# Antibody Fv mutations against a Sphingomonadaceae chorismate mutase

Target, chorismate mutase from Sphingomonadaceae: MTDQTLAELERIRKDIESLDHDIVALVARRLDLCRAVAPLKMSAGLEAHIPHRVQLVIDRWMSHAVERGINPELMRSICGQIIAEGETLQIEKMQQAESSS

Starting Fv, numbered sequentially along each chain: VH: DVQLQESGPSLVKPSQTLSLTCSVTGDSFTSGFLSWIRKFPGNRLEYMGYVNYEDRTNYNPSLKSRISITRDTSKNQYYLDLNSVTTEDTATYYCANILNSYWGQGTLVTVSA VL: DIVLTQSPATLSVTPGNSVSLSCRASQSVSTVLHWYQQKSHESPRLLIKYASTRHSGIPSRFSGSGSGTDFTLSINSVETEDFGMYFCQQIGYNHLTFGGGTKLEIK

Predicted starting complex, target first:
Amino acid sequence: MTDQTLAELERIRKDIESLDHDIVALVARRLDLCRAVAPLKMSAGLEAHIPHRVQLVIDRWMSHAVERGINPELMRSICGQIIAEGETLQIEKMQQAESSS
Amino acid sequence: DVQLQESGPSLVKPSQTLSLTCSVTGDSFTSGFLSWIRKFPGNRLEYMGYVNYEDRTNYNPSLKSRISITRDTSKNQYYLDLNSVTTEDTATYYCANILNSYWGQGTLVTVSA
Amino acid sequence: DIVLTQSPATLSVTPGNSVSLSCRASQSVSTVLHWYQQKSHESPRLLIKYASTRHSGIPSRFSGSGSGTDFTLSINSVETEDFGMYFCQQIGYNHLTFGGGTKLEIK
């Protein structure tokens, strides 16, 4: 393996690590917004899990995947897991609010 | 249930524009993207293109910029325009959300003088 | 573009026997490969999504396998209602493409 090949590999690895940081940061921000929606759902009499809204979000992520040449099944899986975590956080916040009233 | 229904003329003259409408009913269907597919005599399927929920489009290169796919979100309708048609454009035209496996019934369009 | 090649073009079978239909992609499509059935005068019907997952309401005699470039649709104990056209389709690369189809007909 040449020195140029090893150097190029290391440059790409550094770029991937930077992207990993950004991906985690964006997921964290999305989960913060999911948590913030909980009291609004309570006001509107909505559950944390709203099946048609979940499918809408998943379909939109999959549409972005198709557009960018990424496997839509991968995006469905990732999106589904992020949504599930967001719903967990909403349920916890809703339960805390009910206990306080 | 989500339903898709194609509508438009069944006969179009050569050199004219073929214009079709896909009407979508059902509460949750306006997400993702909507595709147009056609079936030629002889049972060959051809993907024509899609429009997504942000109005971005993707077209089959073989249609050489003759195609336009648009939508009207207030009516939940999607439109296919295919310019400068020839008899080779005679086909059954379908609209579909292929991510969720919803297909219209199809409409036969004949291009004939 | 990704070319999907289906073989055979026509497959004659006696009801009750089992068959396999092939779809080969010109480059990897991972598992993003669907199988459709189309009978005369009907819209395409999704059978198998993502190479191996049966769509809701599809009989268990239909199954799919494969990943990358080589995919198979299997029909165990073919029934008379199964005759018609079968298409593979990919959705993971800029635009969608269909295979040329396999006609399943009575022997």
């Amino acid at each position: 393996m040449t020195d140029q090949t090893l150097a190029e590999l290391e440059r790409i690895r550094k770029d991937i690590e930077s992207l990993d940081h950004d991906i985690v940061a964006l997921v964290a921000r999305r989960l913060d917004l999911c948590r913030a929606v909980a009291p609004l759902k309570m006001s509107a009499g909505l559950e944390a899990h709203i099946p048609h809204r979940v499918q809408l979000v998943i379909d939109r992520w999959m549409s972005h995947a198709v557009e960018r040449g990424i496997n839509p099944e991968l995006m469905r899986s990732i999106c589904g897991q992020i949504i599930a975590e967001g719903e967990t956080l909403q349920i916890e916040k809703m339960q805390q609010a009910e206990s306080s009233s | 249930d989500v339903q898709l229904q194609e509508s438009g003329p069944s006969l179009v003259k050569p050199s004219q524009t073929l214009s079709l409408t896909c009407s979508v009913t059902g509460d949750s269907f306006t997400s993702g993207f909507l595709s147009w597919i056609r079936k030629f005599p002889g049972n060959r399927l051809e993907y024509m293109g899609y429009v997504n929920y942000e109005d971005r489009t993707n077209y089959n290169p073989s249609l050489k910029s003759r195609i336009s796919i648009t939508r009207d979100t207030s009516k939940n309708q999607y439109y296919l325009d295919l310019n400068s048609v020839t008899t080779e454009d005679t086909a059954t035209y379908y609209c579909a959300n292929i991510l969720n496996s919803y297909w219209g019934q199809g409409t036969l369009v004949t291009v004939s003088a | 573009d990704i070319v999907l090649t289906q073989s055979p073009a026509t497959l004659s079978v006696t009801p009750g026997n089992s068959v396999s239909l092939s779809c080969r992609a010109s480059q990897s499509v991972s598992t993003v490969l669907h199988w459709y059935q189309q009978k005369s005068h009907e819209s395409p019907r999704l059978l198998i999504k993502y190479a191996s997952t049966r769509h809701s309401g599809i009989p268990s005699r239909f199954s799919g396998s494969g990943s990358g470039t080589d995919f198979t649709l299997s029909i165990n104990s073919v029934e008379t209602e199964d005759f018609g056209m079968y298409f593979c389709q990919q959705i993971g690369y800029n635009h969608l493409t269909f295979g040329g189809g396999t006609k399943l007909e009575i022997k």

All structures and binding effects described here are computed predictions rather than measurements.

## Round 1: heavy-chain N52S

Heavy-chain N52S is predicted to improve binding and becomes the baseline. In CDR-H2, both Asn and Ser only graze target Ser63 and Glu67. The smaller side chain may let its neighbors settle differently: heavy-chain Tyr50 replaces Arg56 in packing against target Glu67, and light-chain Tyr93 reaches target Gly69.

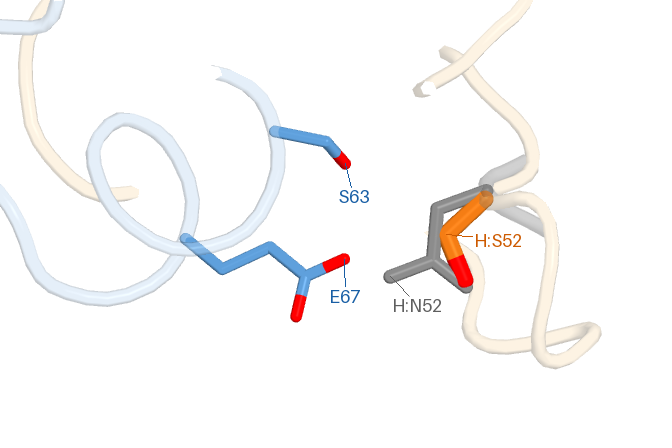
Heavy-chain N52S near target Ser63 and Glu67, with the old side chain gray, the new one orange and target residues blue. Throughout, dashed lines are the polar contacts of just the one model drawn; only those that persist from model to model count as bonds in the text.

## Round 2: light-chain H55D

With light-chain H55D, predicted affinity falls, and the baseline stands. The original CDR-L2 histidine makes no consistent target contact, and the Asp variant cannot be placed reliably, so the contacts offer no explanation.

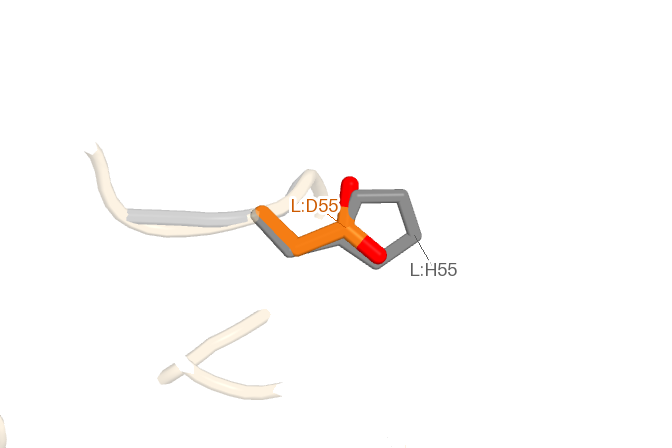
Light-chain H55D overlaid on the baseline pose, with no target residue close enough to draw.

## Round 3: heavy-chain T30D/F33L

Heavy-chain T30D/F33L is expected to enhance affinity, and both CDR-H1 mutations are carried forward. Thr30 only brushes target Arg60, whereas Asp30 forms a backbone hydrogen bond with it. Leu33 preserves the packing of Phe33 against target Ser63 and Val66. Heavy-chain Ser31 also gains a backbone hydrogen bond to target Ser63, and heavy-chain Arg56 a hydrogen bond to target His64. Neither mutation is tested alone, so the credit belongs to the pair.

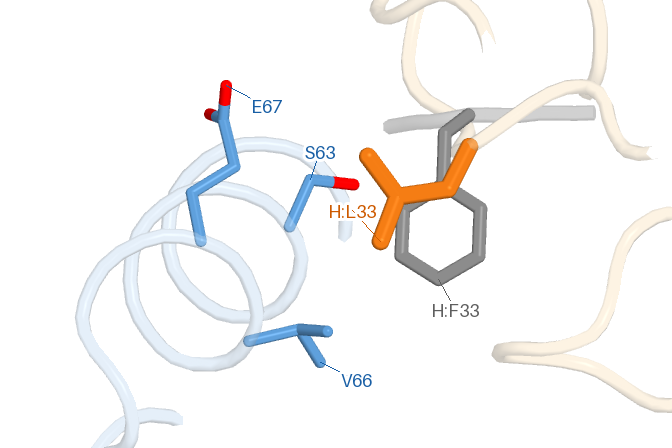
Heavy-chain F33L with target Ser63, Val66 and Glu67.

## Round 4: heavy-chain D27I

Heavy-chain D27I is predicted to be neutral and is not retained. Asp27 in CDR-H1 has marginal contact with target His52 and Leu56, while Ile makes no lasting contact. Heavy-chain Asp30 now meets target Leu56, and the backbone hydrogen bond to target Ser63 passes from heavy-chain Ser31 to Gly32, suggesting a loop adjustment with little net effect.

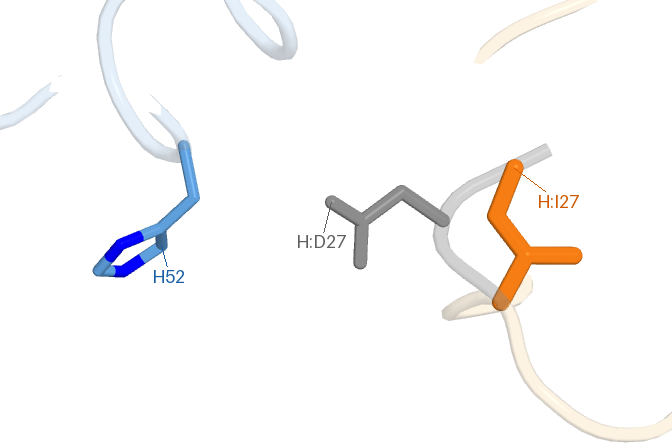
Heavy-chain D27I near target His52.

## Round 5: heavy-chain L33N

The heavy-chain L33N variant is predicted to bind far worse and is discarded. Leu33 rests against target Ser63 and Val66, as Phe did before it. Asn yields no trustworthy pose, so its contacts are unknown, but a polar amide is probably a poor substitute for a hydrophobic group against valine.

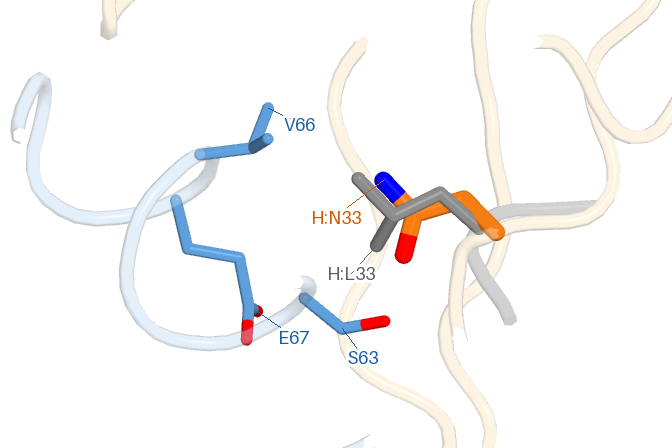
Heavy-chain L33N overlaid on the baseline pose, with target Ser63, Val66 and Glu67.

## Round 6: heavy-chain L99F

Heavy-chain L99F is expected to reduce affinity sharply, so Leu stays. This CDR-H3 leucine lies against target Met62, Ser63 and Pro72. The Phe complex is too uncertain to interpret in detail. Since both residues are hydrophobic, the likely difficulty is fitting a larger, rigid ring into the same space.

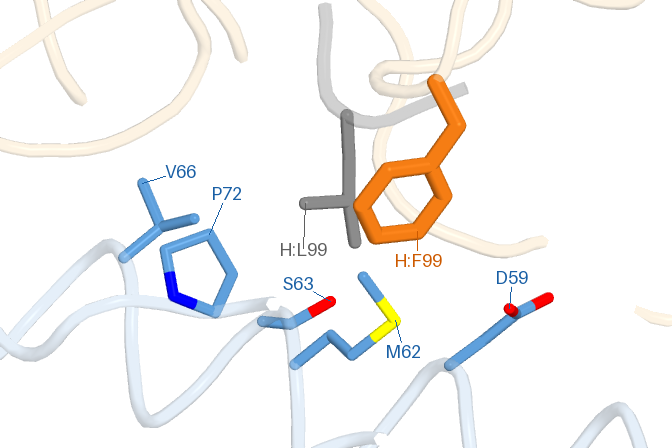
Heavy-chain L99F with target Asp59, Met62, Ser63, Val66 and Pro72.

## Round 7: light-chain Y93R

Light-chain Y93R leaves predicted affinity essentially unchanged and is not adopted. Tyr93 in CDR-L3 contacts target Arg68 and Gly69, whereas Arg only skims target Val66 and Gly69. The ring's packing therefore appears to contribute little.

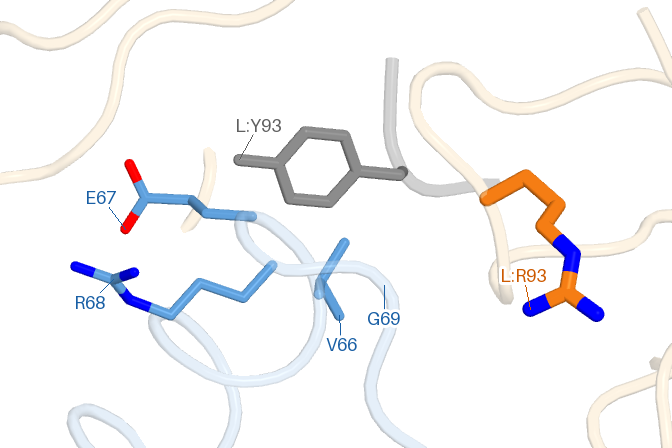
Light-chain Y93R with target Val66, Glu67, Arg68 and Gly69.

## Round 8: light-chain G92L

Predicted affinity rises with light-chain G92L, which joins the baseline. Gly92 in CDR-L3 has no side chain and scarcely meets target Val66, while Leu reaches Ile70 in a target loop. This hydrophobic pairing plausibly outweighs the accompanying loss of packing between light-chain Ile91 and target Val66.

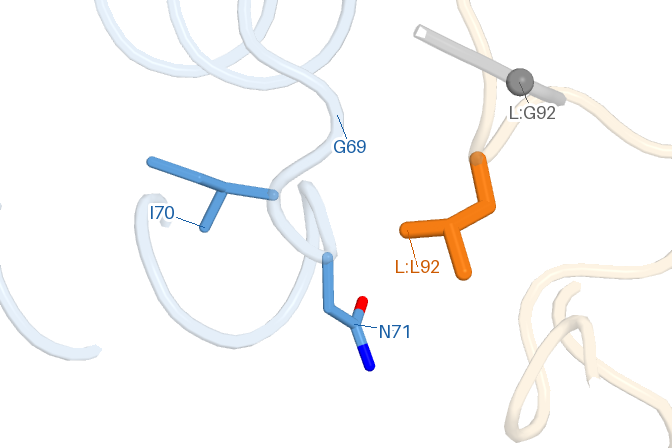
Light-chain G92L with target Gly69, Ile70 and Asn71.

## Round 9: heavy-chain L99I

Heavy-chain L99I is predicted to be beneficial and is carried forward. Ile keeps the contacts of Leu with target Met62 and Ser63 and adds packing against target Asp59. Branching closer to the backbone may fit this helical surface better without the extra bulk of Phe.

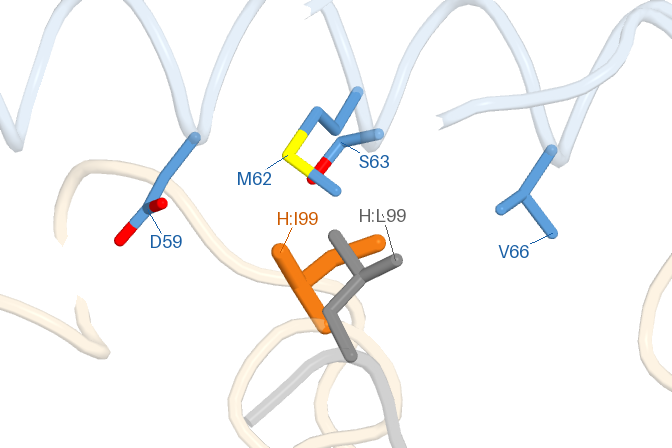
Heavy-chain L99I with target Asp59, Met62, Ser63 and Val66.

## Round 10: light-chain N94G

Light-chain N94G is expected to have little effect on affinity, and the baseline is unchanged. Asn94 in CDR-L3 touches target Val66 and Glu67 only lightly, and Gly has no regular contact. The amide appears dispensable.

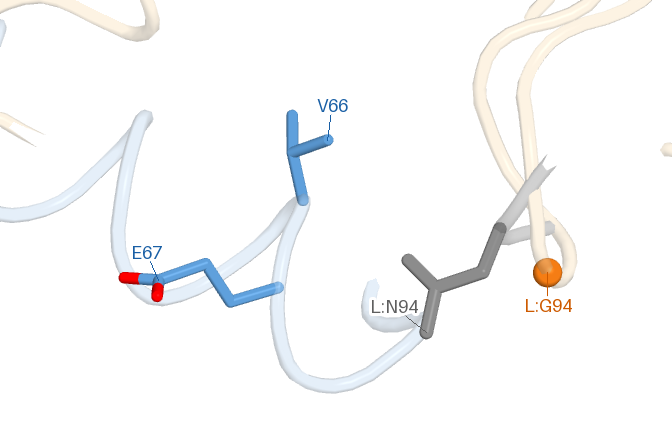
Light-chain N94G near target Val66 and Glu67.

## Round 11: heavy-chain Y53F with light-chain N94G

The Y53F/N94G variant is predicted to bind about as well as the baseline and is not kept. Heavy-chain Tyr53 in CDR-H2 lies against target Arg60 and His64 and hydrogen-bonds to the latter. Phe loses that bond but keeps the packing and adds target Ser63. Light-chain Gly94 again gives up marginal contacts. Because N94G alone is predicted to be neutral, the ring at heavy-chain position 53 seems to matter more than its hydroxyl.

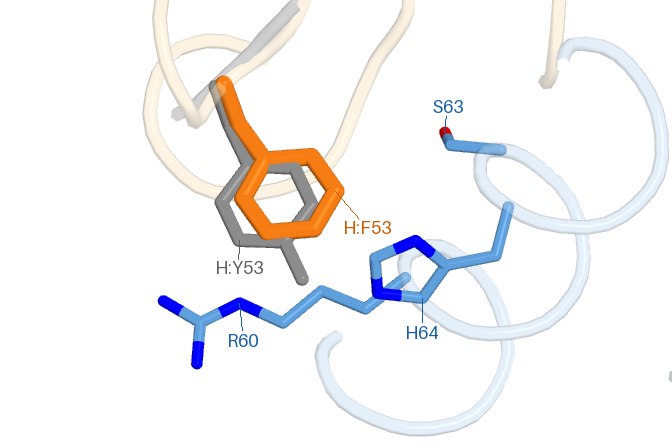
Heavy-chain Y53F with target Arg60, Ser63 and His64.

## Round 12: heavy-chain Y50R

Heavy-chain Y50R is predicted to impair binding severely and is rejected. Tyr50 in CDR-H2 sits against target Glu67, but Arg, despite its complementary charge, makes only glancing contact with that residue and target Val66.

Heavy-chain Asp30 and Ser31 lose their backbone hydrogen bonds to target Arg60 and Ser63, and heavy-chain Leu33 loses contact with target Glu67. In exchange, heavy-chain Asp30 forms a salt bridge with target Arg60, heavy-chain Ser52 hydrogen-bonds to target Glu67, and heavy-chain Ile99 meets target Val66. These gains apparently cannot replace the arrangement that the ring supports.

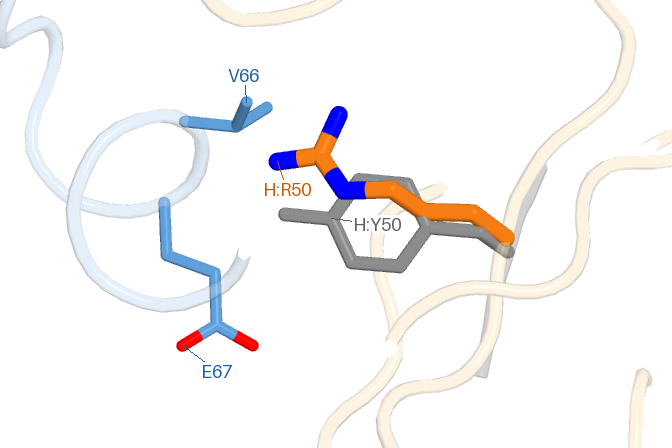
Heavy-chain Y50R with target Val66 and Glu67.

## Round 13: light-chain L92V

Light-chain L92V is expected to reduce affinity, so Leu remains. Leu92 covers target Gly69 and Ile70, whereas Val holds no stable contact. Light-chain Ile91 and Tyr93 pick up target Val66 and Gly69, respectively, without making up the difference. Like Gly, Val is probably too short to reach target Ile70.

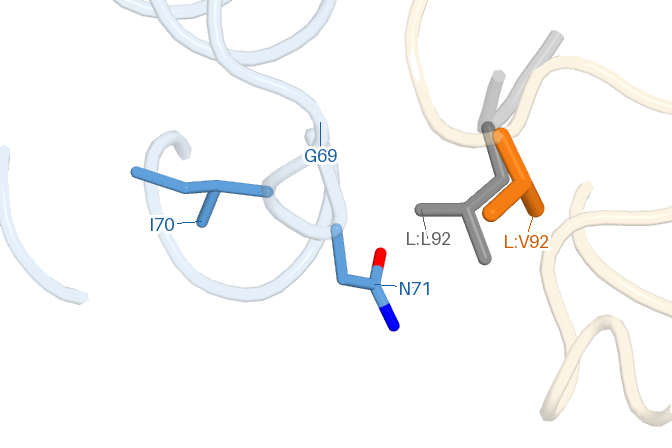
Light-chain L92V with target Gly69, Ile70 and Asn71.

## Round 14: heavy-chain S52R

Predicted affinity falls steeply with heavy-chain S52R, which is dropped. Ser52 is only just in contact with target Glu67, and no dependable pose emerges for Arg. Together with round 1, this suggests that the position favors a small residue, even with an acidic target side chain nearby.

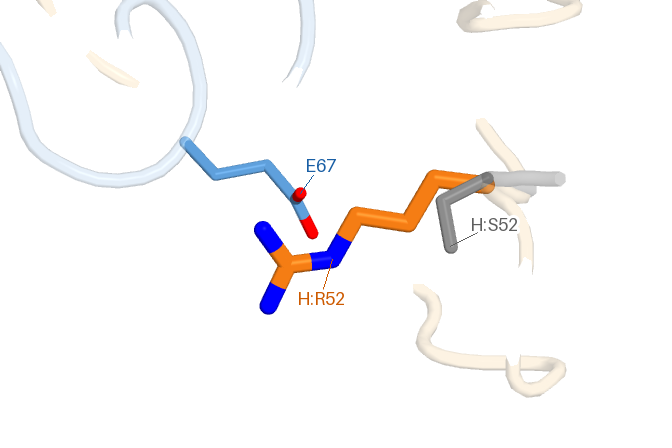
Heavy-chain S52R overlaid on the baseline pose, with target Glu67.

## Round 15: light-chain I91R

Light-chain I91R is predicted to be deleterious, and the baseline holds. Ile91 in CDR-L3 lightly contacts target Val66 and Pro72, while Arg retains only the faint Val66 contact. So small a change explains little, although a charge may be unwelcome beside these nonpolar residues.

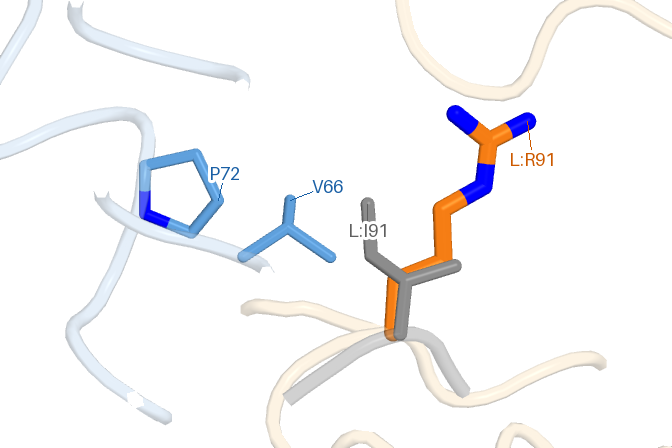
Light-chain I91R with target Val66 and Pro72.

## Round 16: light-chain V32L

The light-chain V32L variant is predicted to bind worse and is set aside. Both Val and Leu at this CDR-L1 position meet target Asn71 and Pro72, but light-chain Leu92 loses its packing against target Ile70. The longer side chain may disturb that neighboring contact while adding none of its own.

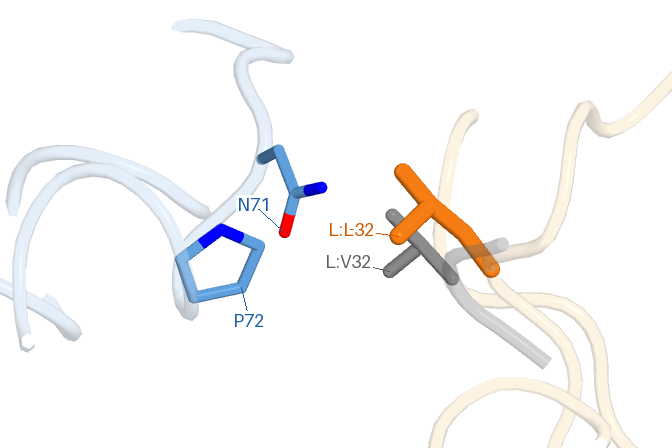
Light-chain V32L with target Asn71 and Pro72.

## Round 17: heavy-chain Y53R

Heavy-chain Y53R is predicted to impair binding greatly and is not retained. Arg still contacts target Arg60, now bringing like charges together, and loses the tyrosine's packing and hydrogen bond with target His64. Heavy-chain Glu54 also approaches the similarly charged target Glu67, although heavy-chain Asp30 gains a salt bridge with target Arg60. Since Phe is tolerated, repulsion and loss of the ring are likelier causes than the missing hydrogen bond.

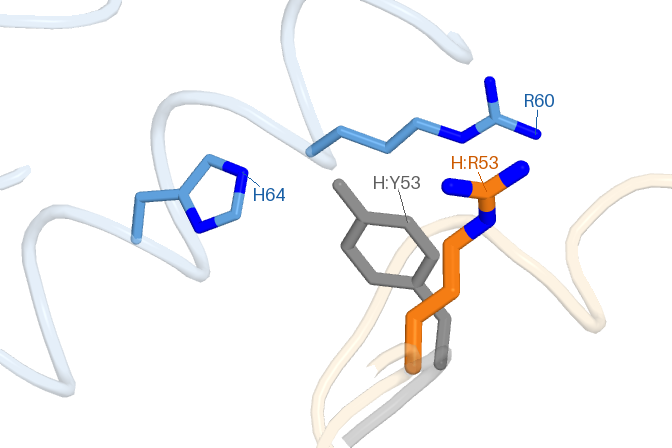
Heavy-chain Y53R with target Arg60 and His64.

## The resulting design

The best design is the baseline from round 9, combining heavy-chain T30D/F33L/N52S/L99I with light-chain G92L. It is predicted to bind far better than the starting Fv, and its interface is modelled with confidence.

Final sequence: VH: DVQLQESGPSLVKPSQTLSLTCSVTGDSFDSGLLSWIRKFPGNRLEYMGYVSYEDRTNYNPSLKSRISITRDTSKNQYYLDLNSVTTEDTATYYCANIINSYWGQGTLVTVSA VL: DIVLTQSPATLSVTPGNSVSLSCRASQSVSTVLHWYQQKSHESPRLLIKYASTRHSGIPSRFSGSGSGTDFTLSINSVETEDFGMYFCQQILYNHLTFGGGTKLEIK

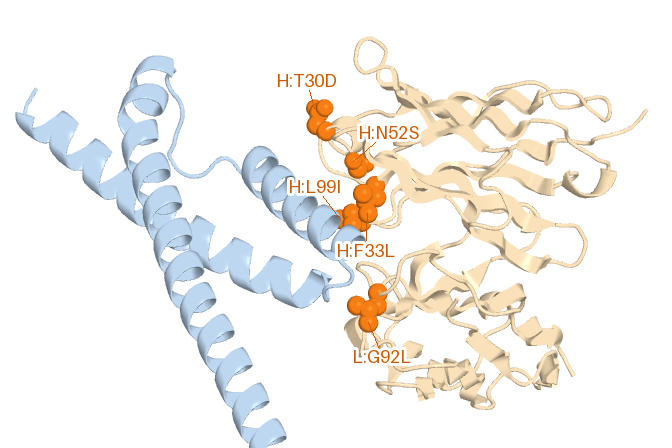
The final complex, with the target pale blue, the binder pale orange and side chains that differ from the start as orange spheres.

## What the predictions favor against this target

Along the target's helical surface from Leu56 to Glu67, the predictions favor close-fitting hydrophobic side chains supported by polar contacts. Heavy-chain Ile99 covers target Asp59, Met62 and Ser63, and heavy-chain Leu33 covers target Ser63, Val66 and Glu67. Aromatic rings suit heavy-chain position 53, against target Arg60 and His64, and position 50, against target Glu67, with a small residue between them at 52. Heavy-chain Asp30 and Ser31 form backbone hydrogen bonds with target Arg60 and Ser63, and heavy-chain Arg56 makes a salt bridge with target Glu67.

Across target Gly69 to Glu73, side-chain length appears important. The favored arrangement has light-chain Leu92 reaching target Ile70, the shorter light-chain Val32 against target Asn71 and Pro72, and light-chain Tyr50, which is never varied, against target Pro72 and Glu73. Heavy-chain position 27 and light-chain positions 93 and 94 tolerate the substitutions tried.

The predictions most strongly disfavor Arg at heavy-chain positions 50, 52 and 53, polar Asn at 33 and bulky Phe at 99. In the light chain, they argue against Arg at 91, Val at 92, Leu at 32 and, for reasons the contacts do not reveal, Asp at 55.